Student: The target is the Antitoxin Xre/MbcA/ParS-like toxin-binding domain-containing protein.

Target sequence: MLLMDKLEVPHNLPVAEFAKLAGKSRRWIGDEIQARNLLAIVVGNRGQRVPDWHLDSVKHRLIKAVLKHTWDADAWQIYHALSRPNAMLDGRVPVDMVTQENLAEAVRATCLGLEAAYNRFRRSA

Starting nanobody: QVQLVESGGGLVQPRGSLRLSCAASGFRSIPLEMSWYRQAPGKEREMVSTIDIISGSTNYSDSVKGRFTISRDNAKNTVYLHMNSLKPEDTAVYYCNAKLFGGNPWGQGTQVTVSS

Every structure and binding effect discussed here is computed, not measured.

Numbering sequentially along each chain, the first candidate is R28→Q + L32→H, in the binder's CDR1 loop. How does it fare?

Tutor: R28 lies against the target's W71 and forms a salt bridge with its D72, while L32 touches target H69, C111 and L112. The candidate scores far below the starting design, which is our reference. No reliable pose emerges. Losing both a charge pair and a hydrophobic contact could explain the result, but their effects cannot be separated.

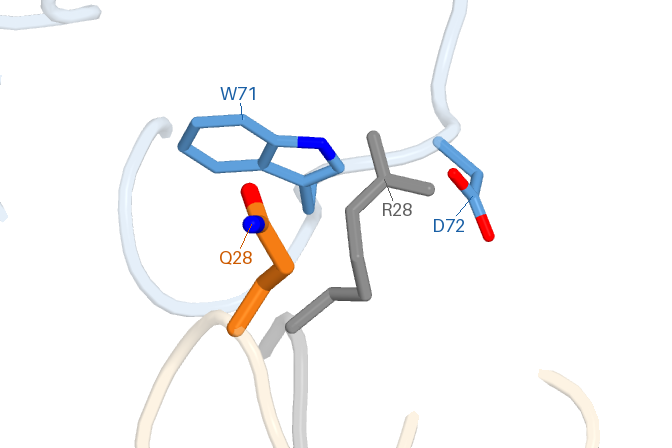
R28→Q is overlaid on the reference pose beside target W71 and D72, with the old side chain gray, the new one orange and target residues blue. Dashes in these pictures mark polar contacts in a single prediction; the discussion ignores those that don't recur across predictions.

Student: What about D52→E in CDR2?

Tutor: D52 forms a salt bridge with the target's R108. The edit is computed to be neutral, so the reference stays. Glutamate makes the same bridge, suggesting that either acid can reach the arginine in this setting.

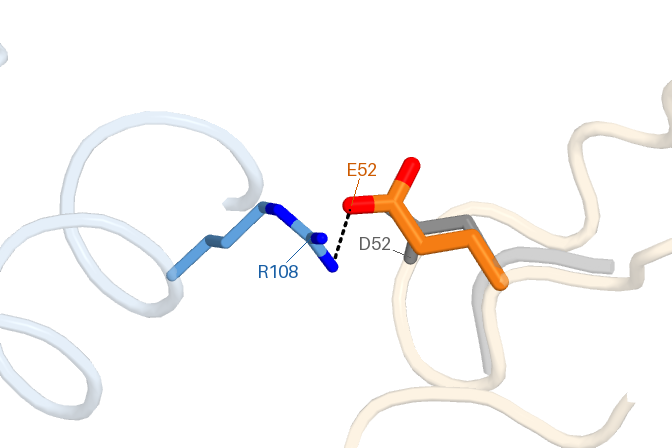
D52→E is shown with target R108.

Student: How does S29→F + L32→T compare?

Tutor: S29 touches target H69 and hydrogen-bonds to the backbone of target W71, and L32 covers the patch around target C111 and L112. This is a large predicted loss. The binder's placement is uncertain, but phenylalanine cannot make serine's side-chain hydrogen bond, and threonine offers less nonpolar surface than leucine. Either could matter.

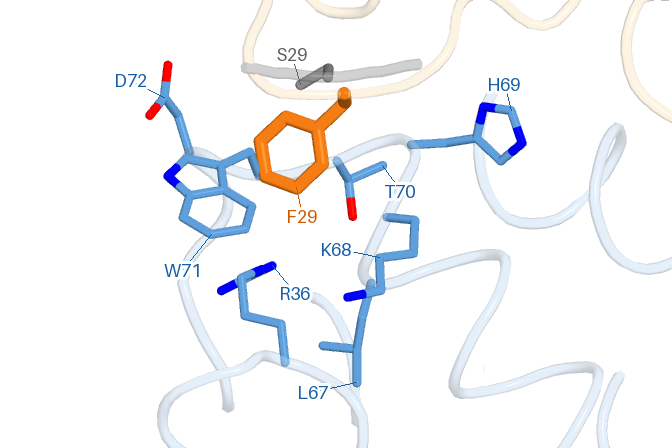
S29→F is overlaid on the reference pose near target K68, H69, T70 and W71.

Student: And F101→L, in CDR3?

Tutor: F101 nestles among the target's T70, A73, L114, E115 and Y118. The edit is expected to hurt. The new contacts are unresolved, though leucine probably cannot span the surface that the broad aromatic ring covers.

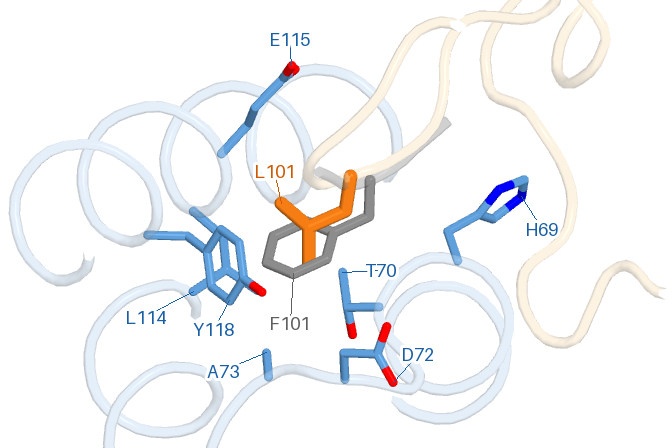
F101→L appears among target T70, A73, L114, E115 and Y118.

Student: What happens with R28→Y + S29→A?

Tutor: R28 engages target W71 and D72, while S29 meets target H69 and the W71 backbone. The pair scores below the reference, with no dependable pose. Tyrosine removes the positive charge and alanine removes the hydroxyl, so lost polar interactions are a plausible cause.

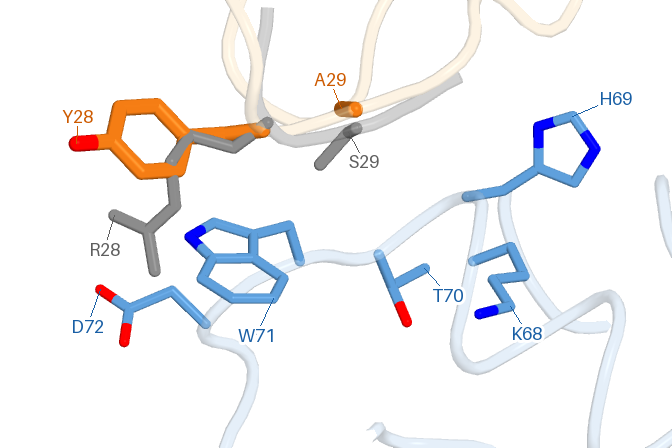
R28→Y + S29→A is shown near target H69, W71 and D72.

Student: What does P31→K do?

Tutor: P31, in CDR1, only grazes the target's H69. Replacing it is computed to be strongly unfavorable. That slight contact does not explain the result, and the candidate has no settled pose. Proline restricts the backbone, so it may hold the loop in a shape that positions its neighbors.

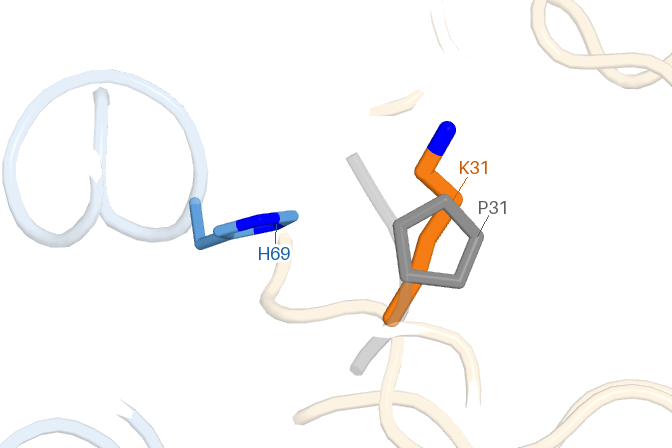
P31→K is shown beside target H69.

Student: What about R28→Y alone?

Tutor: This replaces the arginine that touches target W71 and pairs with D72. It is a predicted loss, even with S29 intact. The geometry is unclear, but an aromatic ring apparently does not substitute for the long, charged side chain.

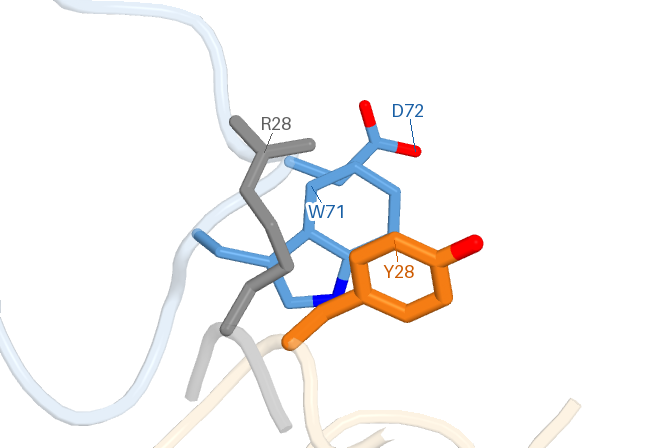
R28→Y appears with target W71 and D72.

Student: And R28→V?

Tutor: The same contacts with target W71 and D72 are involved. Valine also scores below the reference and gives no trustworthy pose. Since both a large and a small uncharged residue fall short, arginine's charge or flexible reach probably matters.

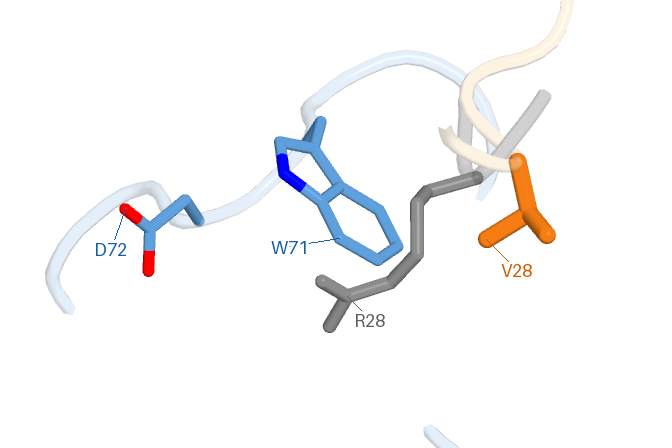
R28→V appears with target W71 and D72.

Student: How does I53→D in CDR2 fare?

Tutor: I53 has no consistent contact with the target. The edit is a predicted gain, and this candidate becomes the reference. D53 hydrogen-bonds to target H69, while the binder's I30 backbone loses its bond to that histidine. The likely benefit is that an idle hydrophobic side chain becomes a polar partner for the target.

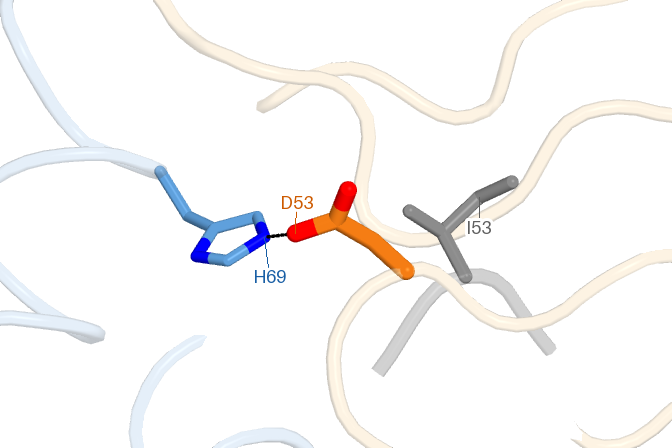
I53→D is shown with target H69.

Student: With D53 in place, what about I54→V + G102→R?

Tutor: I54 in CDR2 touches target H69, A104 and V107, and the backbone of G102 in CDR3 hydrogen-bonds to target E115. The candidate scores above the reference, and both edits are carried forward.

The smaller V54 still meets target A104 and V107. R102 forms a salt bridge with target D72, and both touches and hydrogen-bonds to target Y118. Elsewhere, binder D53 gains a salt bridge with target K68, binder D52 loses its bridge to R108, and F101 trades target L114 and E115 for C111. The new charge pairs may drive the gain, but neither edit can be credited alone.

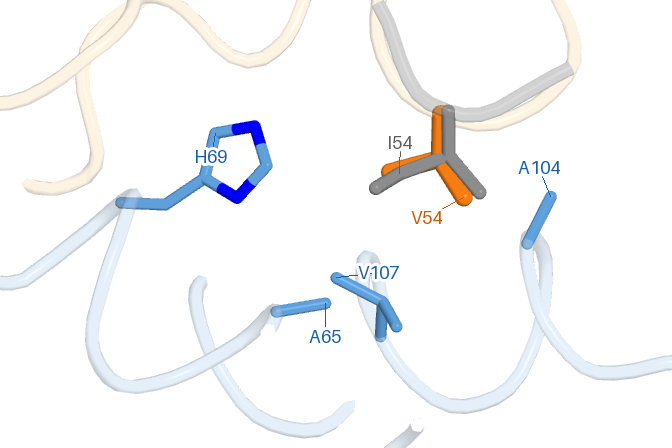
I54→V is shown near target A65, H69, A104 and V107.

Student: What comes of E33→P + D52→P?

Tutor: E33 in CDR1 forms a salt bridge with target R108, while D52 now only brushes target A104 and R108. Together the edits are expected to hurt badly. The binder cannot be placed with confidence. Two acids near the arginine disappear, and the prolines may also distort their loops.

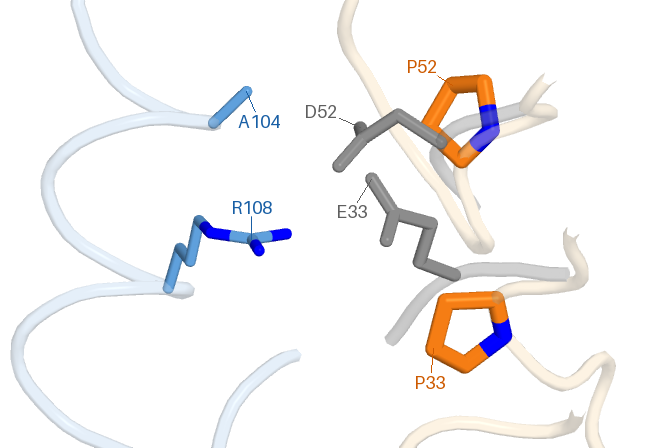
E33→P + D52→P is overlaid on the reference pose near target A104 and R108.

Student: And K99→L in CDR3?

Tutor: K99 rests against the target's R108 and L112, putting two positive charges close together. The edit is computed to be favorable and joins the reference. L99 keeps only the L112 contact, probably relieving repulsion while matching a nonpolar neighbor. Binder F101 also regains target L114, while S29 loses a hydrogen bond to the target's H69 backbone.

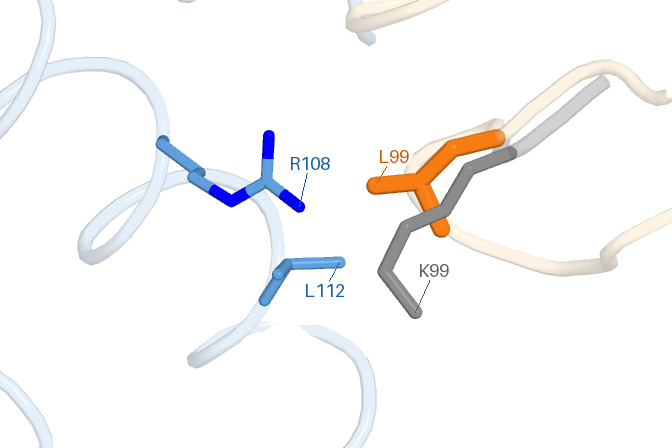
K99→L is shown with target R108 and L112.

Student: How does R28→S + L32→M compare?

Tutor: In this reference R28 lies against target W71 without the D72 bridge, and L32 touches target H69, C111 and L112. The candidate scores far below it. S28 hardly reaches target W71 or D72, whereas M32 keeps leucine's partners and adds target R108. Binder S29, I30 and D53 also gain interactions with target H69. Extra contacts therefore need not mean a better design. Uncovering the tryptophan or introducing a more flexible side chain at 32 may outweigh them.

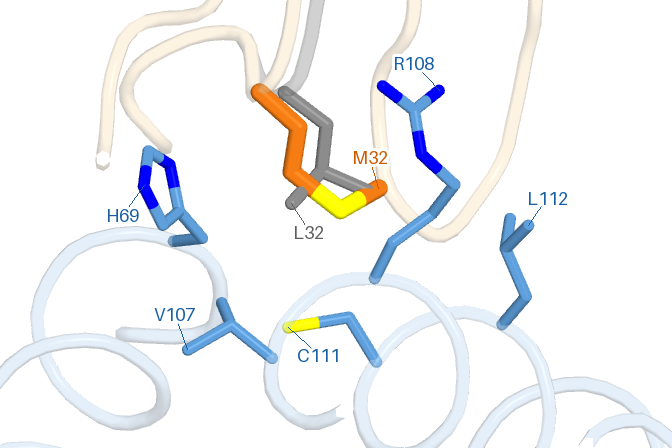
L32→M appears among target H69, R108, C111 and L112.

Student: What about I30→M + D52→E?

Tutor: I30 in CDR1 touches target K68 and H69 and shares a backbone-to-backbone hydrogen bond with K68. D52 sits at the fringe of target A104 and R108. The pair is expected to help, and it becomes the reference. M30 keeps the same contacts, and E52 restores the salt bridge with R108. Glutamate's extra length may matter now that aspartate no longer makes the bridge. However, that edit was neutral earlier, and methionine may contribute.

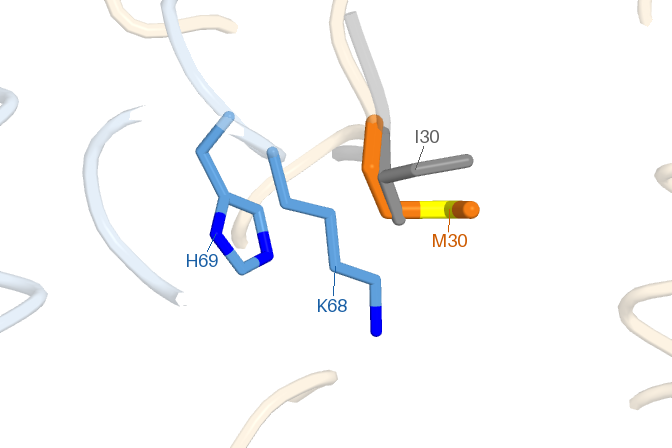
I30→M is shown with target K68 and H69.

Student: What does S57→R in CDR2 do?

Tutor: S57 has no stable partner on the target. The candidate scores about level with the reference and is not kept. Arginine finds no lasting contact either, so the position probably lies outside the interface.

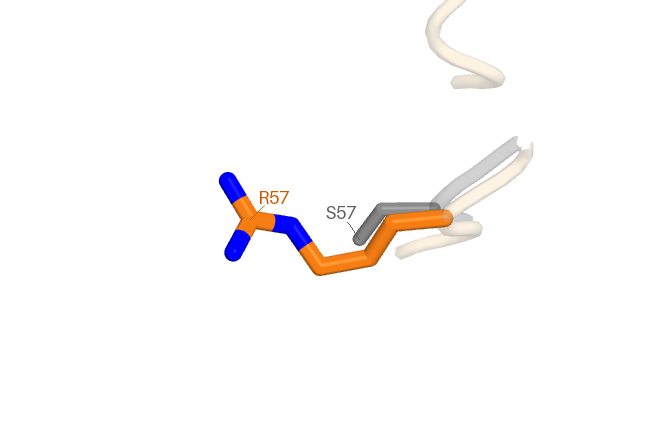
S57→R is shown with no target residue close enough to draw.

Student: And S55→D + S57→R?

Tutor: S55, also in CDR2, just skims target A104, and S57 is unengaged. There is essentially no predicted change, and the reference stands. D55 sits more firmly against A104, but alanine offers an acid no charged partner, which may be why nothing is gained. R57 still makes no steady contact.

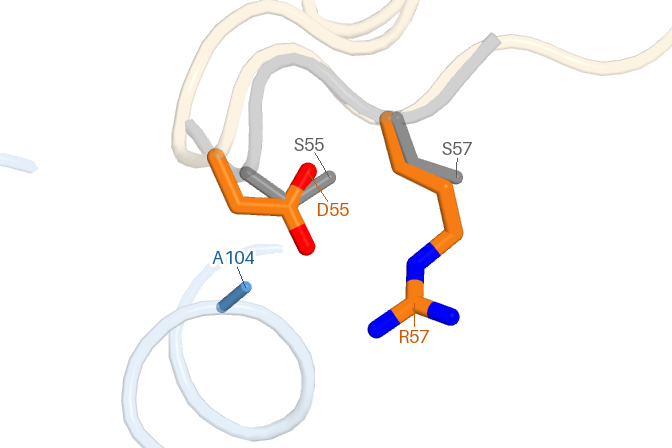
S55→D + S57→R is shown with target A104.

Student: How does F101→L fare in the current reference?

Tutor: F101 now contacts the target's T70, D72, A73, C111 and L114. Here the edit is a large predicted loss, and the pose is again unreliable. Leucine falls short in both backgrounds, suggesting that the ring's size and shape matter beyond simple hydrophobicity.

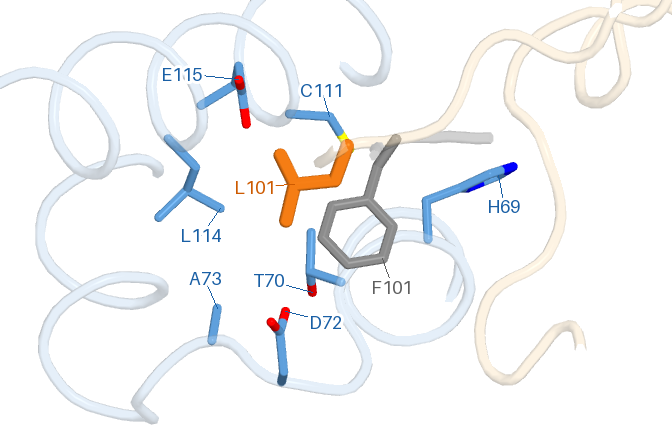
F101→L appears among target T70, D72, A73, C111 and L114.

Student: What about S29→L + V54→H?

Tutor: S29 touches target H69 and bonds to the W71 backbone, while V54 meets target A104 and V107. The combination is computed to be strongly unfavorable, with no clear binding arrangement. Leucine lacks serine's hydroxyl, and histidine may be too bulky or polar for the small nonpolar patch. Either edit could be responsible.

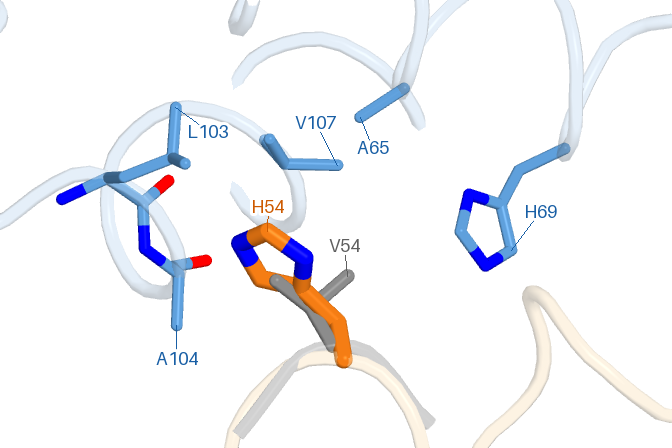
V54→H is overlaid on the reference pose near target H69, L103, A104 and V107.

Student: Which design is best overall?

Tutor: The one carrying I30→M + D52→E + I53→D + I54→V + K99→L + G102→R. It scores far above the start, and its interface is predicted with moderate confidence.

Final sequence: QVQLVESGGGLVQPRGSLRLSCAASGFRSMPLEMSWYRQAPGKEREMVSTIEDVSGSTNYSDSVKGRFTISRDNAKNTVYLHMNSLKPEDTAVYYCNALLFRGNPWGQGTQVTVSS

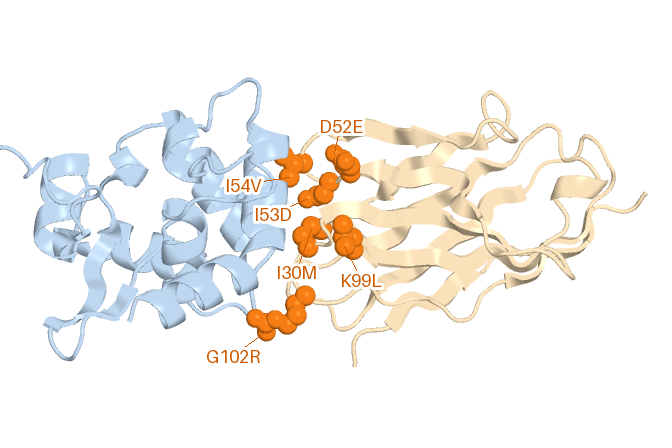
The whole final complex shows the target in pale blue and the binder in pale orange, with side chains that differ from the start as orange spheres.

Student: What does this target want from a binder?

Tutor: The predictions favor a nonpolar center with acids facing the target's basic residues. Binder L32, L99 and F101 cover the helical surface at target C111, L112 and L114, with the aromatic ring also reaching the target's T70 to A73 loop. Binder V54 supplies a compact hydrophobic partner for target A104 and V107. Around these, binder E33 and E52 pair with target R108, and D53 engages target K68 and H69.

In CDR1, they favor arginine at 28 against target W71, a small hydrogen-bonding serine at 29, and proline at 31. Position 30 holds the target's K68 through its backbone with either isoleucine or methionine. R102 arrives in a favorable pair, but it is not among the final design's main contacts, so its own value is uncertain.

The predictions argue against lysine at 99 beside target R108, trading the ring at 101 for leucine, and replacing R28 or P31. Edits to S29 or L32, histidine at 54, and prolines at 33 and 52 also look risky, though that evidence comes only from paired edits. The charged residues tried at 55 and 57 bring no predicted gain.